The target was a DUF4440 domain-containing protein from Halioglobus sp.

Target sequence: MDQSHHKVLESQERELVSPDSRKNRSRIAELLADNFEEYGSSGKVFRKSDVLASLGSSVNYSLTDFSFRDIAKGITLVKYRSQTEGQVALRSSIWVQSEGNWRLLHHQATVVPHAT

Starting antibody Fv, numbered sequentially along each chain: VH: EVHLLESGGNLVQPGGSLRLSCAASGFTFSDYVMSWVRQAPGKGLEWVSGVSSTGNYIDYADAVKGRFTITRDNSKNTLYLQMNSLRAEDTAIYYCAKGLSTSYVFGFGSWGQGTLVTVSS VL: DIQMTQSPSSLSASVGDRVTITCQASQDINNNLAWYQQKPGKAPELRIYDASKLHTGVPSRFSGSGSGTDFTFTISSLQPEDIATYYCQQDNQYPLTFGPGTKVDIK

Computed backbone of the complex, before any changes:
């Protein structure tokens, strides 16, 4: 089973949060499906235009614990853990392939509560 | 095809208020970033404010923060600008502008004809 | 905020001349730059987006180039209908900012 696309998807997840990569709005737009949607850690829903409008703001993320499940040909679930200053979240993404390019269809973040 | 029609421009005294509207048609309004851009008589273009397609991301030029409020009603295909505490330097033609595409959100591919706001004693 | 400058502030040229306008950003904006044409009494019209891409229906005599902080807008052969003021605009981040404009006239 060829899993070279898993490396591509991890790289693209890192691009989407990287301060340097987010300077290239056209590239970030290529990584998002036109009907992209995100359920953010705040409980808000964000669409492609919200992400592209926010690219001047960025947070340093540490992304770890990547795992992949190929749901179907050209559809992959990506899961990982993110850490910022003072917050940890478990994240899931659905990537779809169209015409040789992988685009993020859906992203969801679940904040890991602090221990009592 | 794309049509943007501004209204609500008027003569108003300093300290007064106005509400501008922009009626949109010919495209799926809820998919695009919308902005207000103004131009004082004989001067250049100045971006005033923008709002993302869902309304979740909004920003303002420094000169208008705290005085102007941008809103959108996706059910009515209408963009608004509430302008309070108006000053003489707010005198301008106010344009409604549509983002170019879902991927090029800040390139303003379509503009209205503008509505004139005059602030004077 | 990102400051935008343009040079020159105005120019006059003959029909058929090559016209070049420059635009500088106060910080790196990658290729996130647009160019607009505004004819007297009219709303602005987009000509170039993403620094170098022609908007639909724009004549091929218009072009744009550059990245980072330095950008150039060129009209390869000036036509009478190109009399206008030209503005650059960074679309990298809020607040969006325009250059002061370059007025182009025919001699």
């Amino acid at each position: 089973m060829d899993q070279s696309h898993h490396k591509v998807l991890e790289s693209q997840e890192r691009e989407l949060v990287s301060p340097d990569s987010r300077k290239n709005r056209s590239r970030i737009a290529e990584l998002l499906a036109d009907n992209f949607e995100e359920y953010g850690s705040s409980g808000k829903v964000f669409r492609k235009s919200d992400v592209l409008a926010s690219l001047g703001s960025s947070v340093n993320y540490s992304l770890t614990d990547f795992s992949f499940r190929d749901i179907a040909k050209g559809i992959t679930l990506v899961k990982y853990r993110s850490q910022t200053e003072g917050q940890v979240a478990l994240r899931s993404s659905i990537w779809v392939q169209s015409e040789g390019n992988w685009r993020l269809l859906h992203h969801q973040a679940t904040v890991v509560p602090h221990a009592t | 095809e794309v049509h943007l029609l501004e209204s609500g421009g008027n003569l108003v005294q300093p300290g007064g208020s106005l509400r501008l509207s922009c009626a949109a048609s010919g495209f799926t309004f809820s998919d695009y970033v919308m902005s207000w851009v103004r131009q004082a008589p004989g001067k250049g273009l100045e971006w005033v404010s923008g709002v993302s397609s869902t309304g979740n991301y909004i920003d303002y030029a420094d000169a208008v923060k705290g005085r102007f409020t941008i809103t959108r009603d996706n059910s009515k295909n209408t963009l608004y600008l509430q302008m309070n505490s108006l000053r003489a330097e707010d005198t301008a033609i106010y344009y409604c502008a549509k983002g170019l595409s879902t991927s090029y959100v800040f390139g303003f591919g379509s503009w209205g004809q503008g509505t004139l706001v005059t602030v004077s004693s | 905020d990102i400051q935008m400058t343009q040079s020159p502030s105005s120019l006059s040229a003959s029909v058929g001349d090559r016209v070049t306008i420059t635009c500088q950003a106060s910080q790196d904006i990658n290729n996130n730059l647009a160019w607009y044409q505004q004819k007297p009494g009219k709303a602005p019209e987009l000509r170039i987006y993403d620094a170098s891409k022609l908007h639909t229906g724009v004549p091929s005599r218009f072009s744009g180039s550059g990245s980072g902080t330095d950008f150039t807008f060129t009209i390869s052969s000036l036509q009478p209908e190109d009399i206008a003021t030209y503005y650059c605009q960074q679309d990298n981040q809020y607040p969006l900012t325009f250059g002061p404009g370059t007025k182009v006239d025919i001699k």

All structures and binding changes described here were computed predictions rather than experimental observations.

The first design changed VH Ser52 to Thr and VL Asn32 to Ser. Ser52 had hydrogen-bonded to and rested against target Asp50, while Asn32 had bonded to the backbone of target Lys23. This variant was expected to bind more tightly than the starting Fv and became the parent sequence. Thr52 kept the Asp50 contacts and added packing against target Ser49, and VH Asn56 also engaged Asp50. Ser32 only grazed target Arg25, so the extra methyl at 52 plausibly helped, although neither mutation was tried alone.

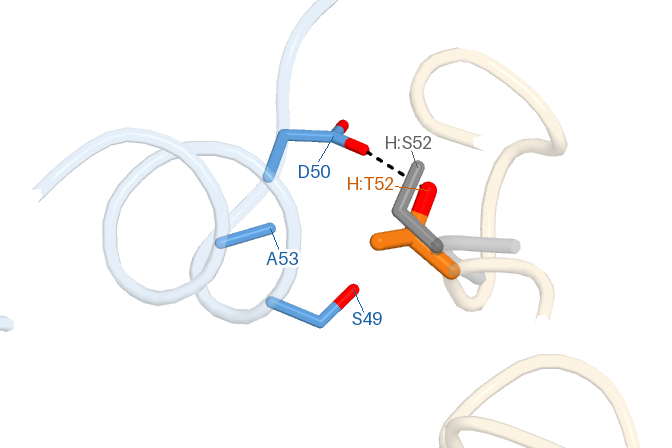
VH Ser52 to Thr beside target Ser49, Asp50 and Ala53, with the old side chain gray, the new one orange and target residues blue. In every panel, a dashed line is a polar contact in that particular model; the text goes by what most predictions agree on, which may be fewer bonds.

Next came VH Val105 to Ile and VL Asp50 to Glu. The valine had lain against target Ser49 and Leu52, and the aspartate had hydrogen-bonded to target Ser26. Bearing these mutations, the Fv was predicted to bind far less strongly, and both were dropped. No reliable complex emerged. Each mutation added just one carbon, suggesting little spare room at one or both sites.

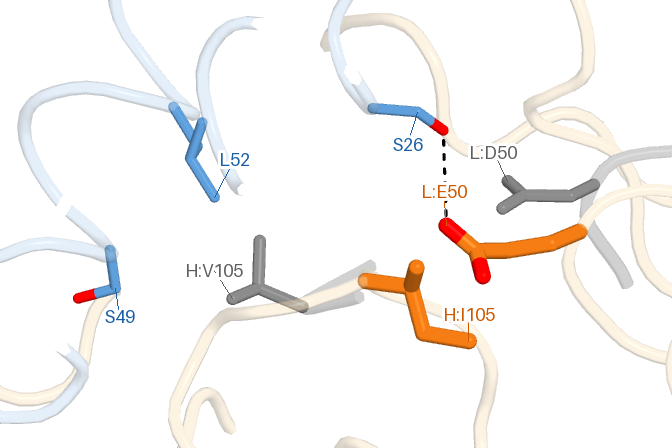
VH Val105 to Ile and VL Asp50 to Glu, with target Ser26, Ser49 and Leu52.

The third design changed that same VH Val105 to Pro, along with VL Tyr94 to Trp, where the tyrosine had made no consistent target contact. We expected binding to be stronger than the parent's, and both mutations were carried forward. Pro105 retained only the Leu52 contact, while Trp94 reached target Ala53. The larger ring may have added hydrophobic contact, and proline may have stiffened CDR-H3, but their contributions could not be separated.

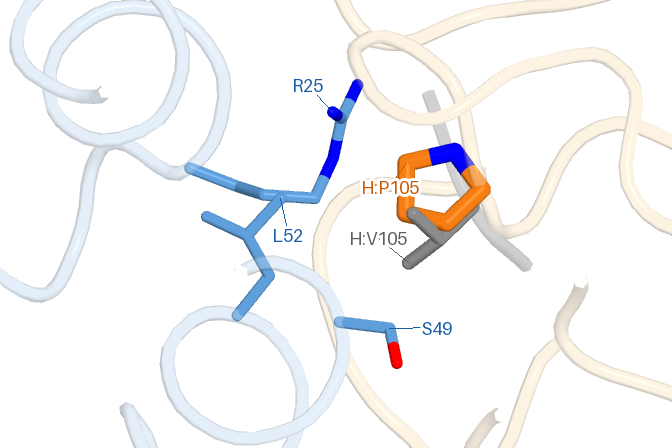
VH Val105 to Pro, with target Arg25, Ser49 and Leu52.

VH Tyr104 to Glu replaced a ring that had only brushed target Arg25. The variant was expected to bind about as tightly as the parent sequence, which was retained. Glu104 did form a salt bridge with Arg25, but the cost of stripping water from the charges may have cancelled the gain.

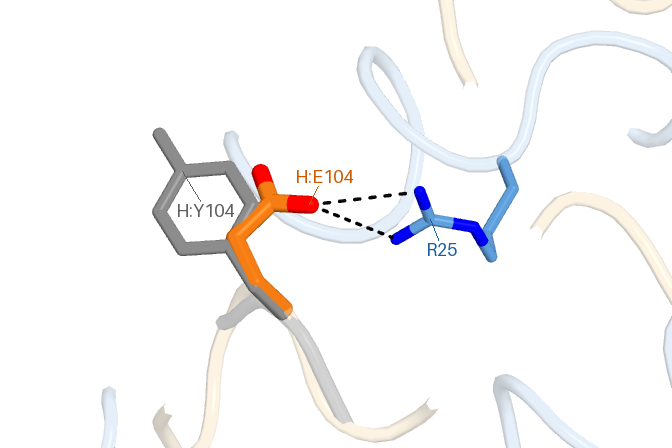
VH Tyr104 to Glu, with target Arg25.

Another design paired VH Tyr57 to Asp with VL Asn92 to Lys. Tyr57 had covered target Phe46, Asp50, Ala53 and Ser54, and Asn92 had hydrogen-bonded to the backbone of target Lys23. With these mutations, the Fv was predicted to bind much less strongly, so neither was kept. The model could not place it convincingly. Losing the broad aromatic surface could have been responsible, as could putting like charges near target Asp50 and Lys23.

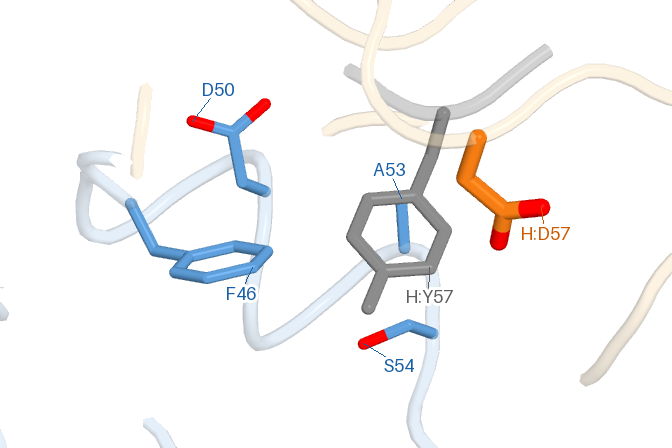
VH Tyr57 to Asp, with target Phe46, Asp50, Ala53 and Ser54.

VH Tyr57 to Arg was then combined with VL Asp91 to Glu. The tyrosine had the same four partners, while Asp91 had held target Arg25 through a salt bridge and a backbone hydrogen bond. We expected far weaker binding than the parent's, and the pair was discarded. Again the binding mode was uncertain. Both replacements for Tyr57 fitted the idea that this patch preferred a ring to either charge, though here the longer acid at 91 could also have upset the Arg25 pairing.

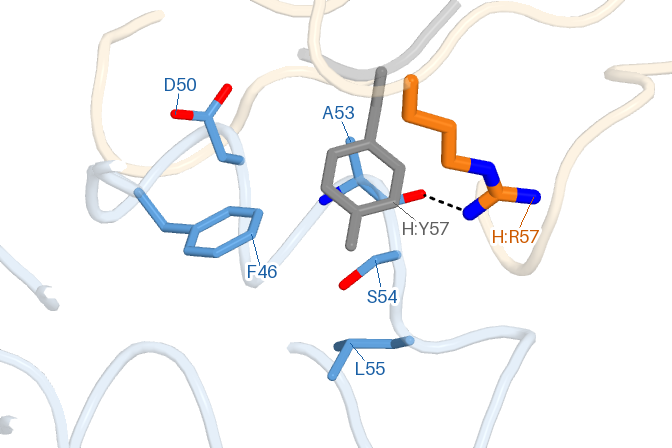
VH Tyr57 to Arg, with target Phe46, Asp50, Ala53, Ser54 and Leu55.

VH Ser103 to Tyr altered a residue with a backbone hydrogen bond to target Arg25 and another hydrogen bond to target Lys48. This variant was expected to bind far more weakly, leaving the parent sequence unchanged. It had no dependable docked structure, perhaps because the ring could not fit a space suited to serine.

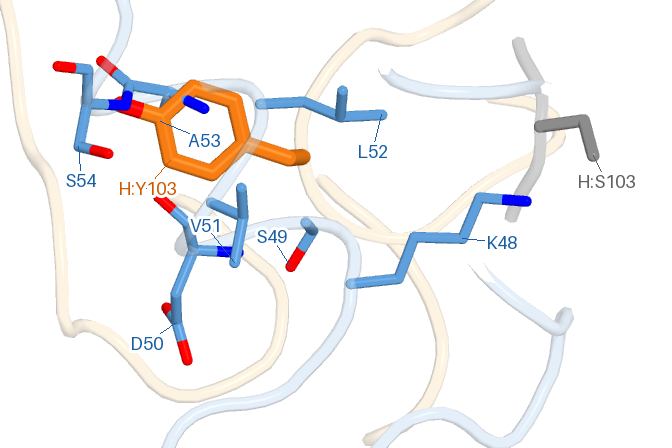
VH Ser103 to Tyr laid onto the earlier design's pose, with target Lys48 through Ser54.

VH Thr52 to Lys revisited the residue that sat against target Ser49 and hydrogen-bonded to target Asp50. Bearing lysine, the Fv was predicted to bind much less strongly, and threonine stayed. No clear pose was found. Although its charge complemented Asp50, lysine was probably too long for a site that had accommodated serine and threonine.

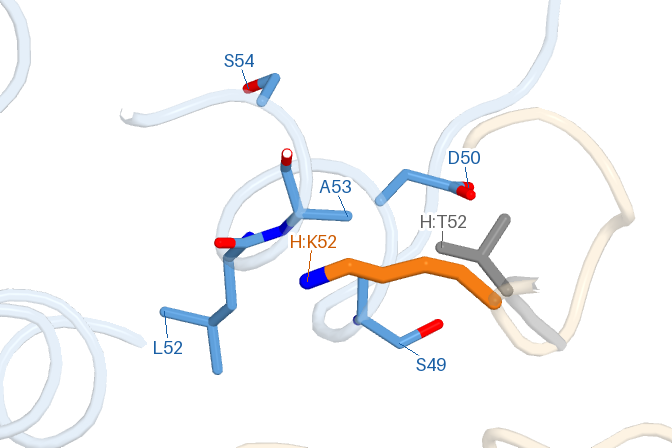
VH Thr52 to Lys laid onto the earlier design's pose, with target Ser49, Asp50, Leu52, Ala53 and Ser54.

The ninth design changed VL Asn30 to Asp and VL Asn92 to Ser. Asn30 had leaned on target Asn24, and Asn92 had bonded to the Lys23 backbone. We expected weaker binding than the parent's, and both asparagines remained. Asp30 hydrogen-bonded to Asn24, and VH Ser30 gained a backbone bond to target Arg47, but Ser92 made no lasting contact and VL Trp94 lost Ala53. The loosened grip of CDR-L3 may have outweighed the new bonds.

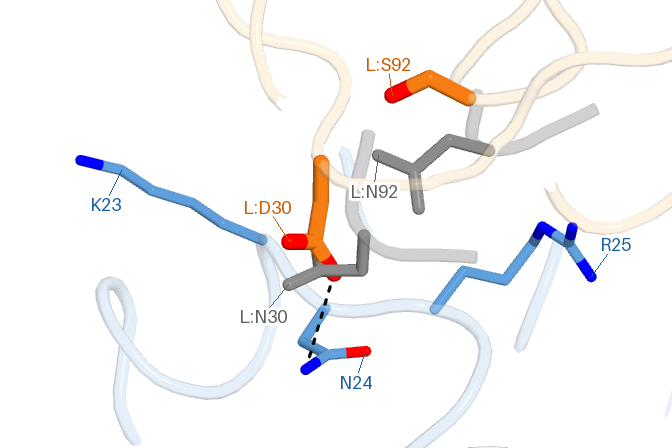
VL Asn30 to Asp and VL Asn92 to Ser, with target Lys23, Asn24 and Arg25.

VL Asn30 to Tyr changed that same neighbor of target Asn24, this time on its own. The variant was expected to bind more tightly and became the parent sequence. Tyr30 lay against both Lys23 and Asn24, so the gain likely came from the ring covering more of the target, perhaps including the lysine's hydrocarbon stem.

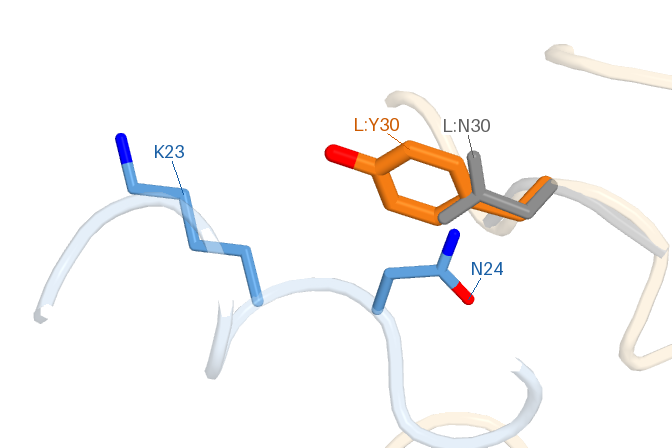
VL Asn30 to Tyr, with target Lys23 and Asn24.

VH Val33 to Met was tried with VH Phe106 to Leu. Val33 had scarcely reached target Ser49, whereas Phe106 had spanned target Arg25, Leu52 and Ala53. With both mutations, the Fv was predicted to bind less strongly, and they were not adopted. Met33 remained marginal and Leu106 kept only Arg25, although VH Pro105 picked up Ser49. The lost hydrophobic contact with the target helix was the likeliest explanation.

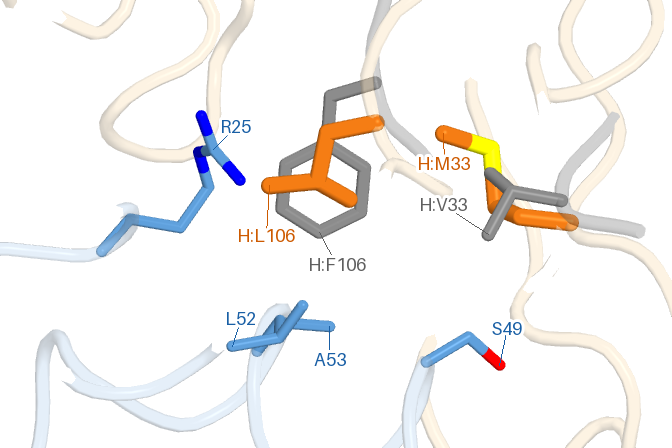
VH Phe106 to Leu and VH Val33 to Met, with target Arg25, Ser49, Leu52 and Ala53.

The twelfth design changed VH Thr54 to Lys and VL Asp91 to Gln. Thr54 had nestled against target Arg47 and Asp50, hydrogen-bonding to the latter, and Asp91 had paired with target Arg25. We expected binding to be far weaker than the parent's, which stood. Lys54 lost Asp50 and put a positive charge beside Arg47, while Gln91 kept the backbone bond but lost the salt bridge. VH Thr52 and Ser53 each shed a contact with target Ser49, though VL Ser32 gained a bond to target Ser26. Either electrostatic change could have been costly.

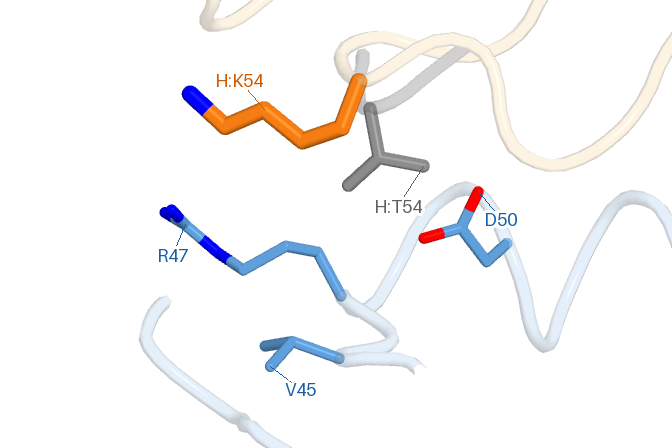
VH Thr54 to Lys, with target Val45, Arg47 and Asp50.

VH Ser53 to Asn came with VL Asn92 to Asp. Ser53 had made two hydrogen bonds to target Ser49, and Asn92 had bonded to the backbones of target Lys23 and Arg25. This variant was expected to bind far more weakly and was set aside. Its placement was unresolved. Asparagine may have crowded Ser49, or aspartate, lacking the amide's donor, may have failed to bond to the backbone.

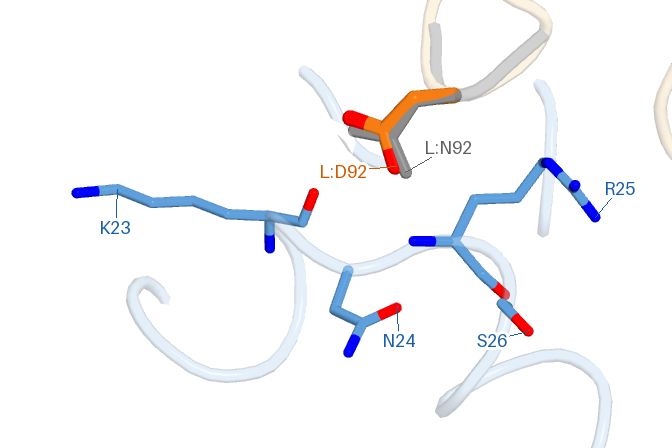
VL Asn92 to Asp laid onto the earlier design's pose, with target Lys23, Asn24, Arg25 and Ser26.

VH Ser103 to Arg was paired with VL Trp94 to Asp. In this parent sequence, Ser103 hydrogen-bonded to target Asp34 and Trp94 rested on target Ala53. Bearing these mutations, the Fv was predicted to bind much less strongly, and neither was retained. No trustworthy pose resulted. Arginine, like tyrosine, may have been too bulky at 103, while aspartate at 94 removed a hydrophobic surface.

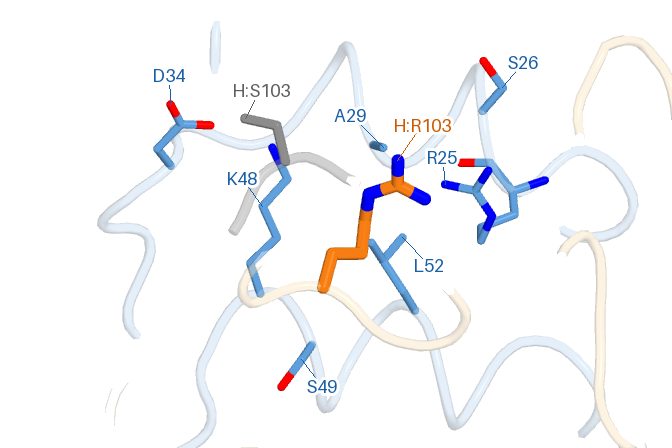
VH Ser103 to Arg laid onto the earlier design's pose, with target Arg25, Ser26, Ala29, Asp34, Lys48, Ser49 and Leu52.

The best design was therefore the tenth, carrying VH Ser52 to Thr, VH Val105 to Pro, VL Asn30 to Tyr, VL Asn32 to Ser and VL Tyr94 to Trp. It had a confidently modelled interface and was predicted to bind far more strongly than the starting Fv.

Its sequence was: VH: EVHLLESGGNLVQPGGSLRLSCAASGFTFSDYVMSWVRQAPGKGLEWVSGVTSTGNYIDYADAVKGRFTITRDNSKNTLYLQMNSLRAEDTAIYYCAKGLSTSYPFGFGSWGQGTLVTVSS VL: DIQMTQSPSSLSASVGDRVTITCQASQDIYNSLAWYQQKPGKAPELRIYDASKLHTGVPSRFSGSGSGTDFTFTISSLQPEDIATYYCQQDNQWPLTFGPGTKVDIK

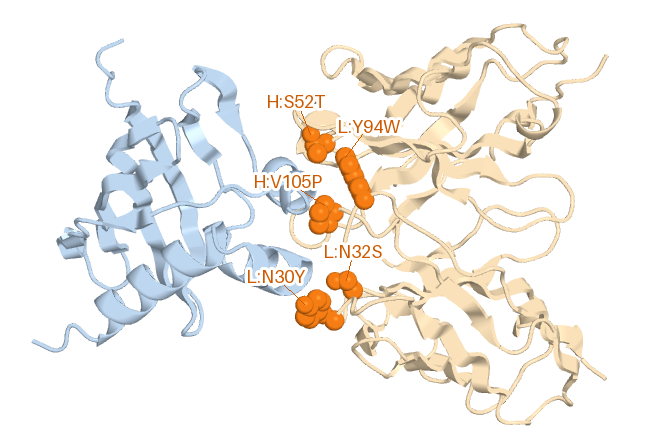
The final complex, with the target pale blue, the Fv pale orange and side chains that differ from the start as orange spheres.

Overall, the predictions favored small hydroxyl-bearing residues at VH 52, 53 and 54 against target Ser49 and Asp50, and serine at VH 103. They favored aromatic rings at VH 57 and 106 and VL 94 around target Ala53, with compact VH Pro105 on target Leu52. Along target Lys23 to Arg25, they favored tyrosine at VL 30, aspartate at VL 91 for the salt bridge, and asparagine at VL 92 for backbone hydrogen bonds. VH Asp31 and Asn56 also held the target, at Arg47 and around Phe46, but were never varied.

The predictions argued against enlarging the small polar residues much, trading interface rings for charged or smaller side chains, and placing a positive charge beside target Arg47, although many of these changes were tried only in pairs. Adding a complementary charge was not enough by itself, and the predicted gains accompanied added packing that left the main polar contacts intact.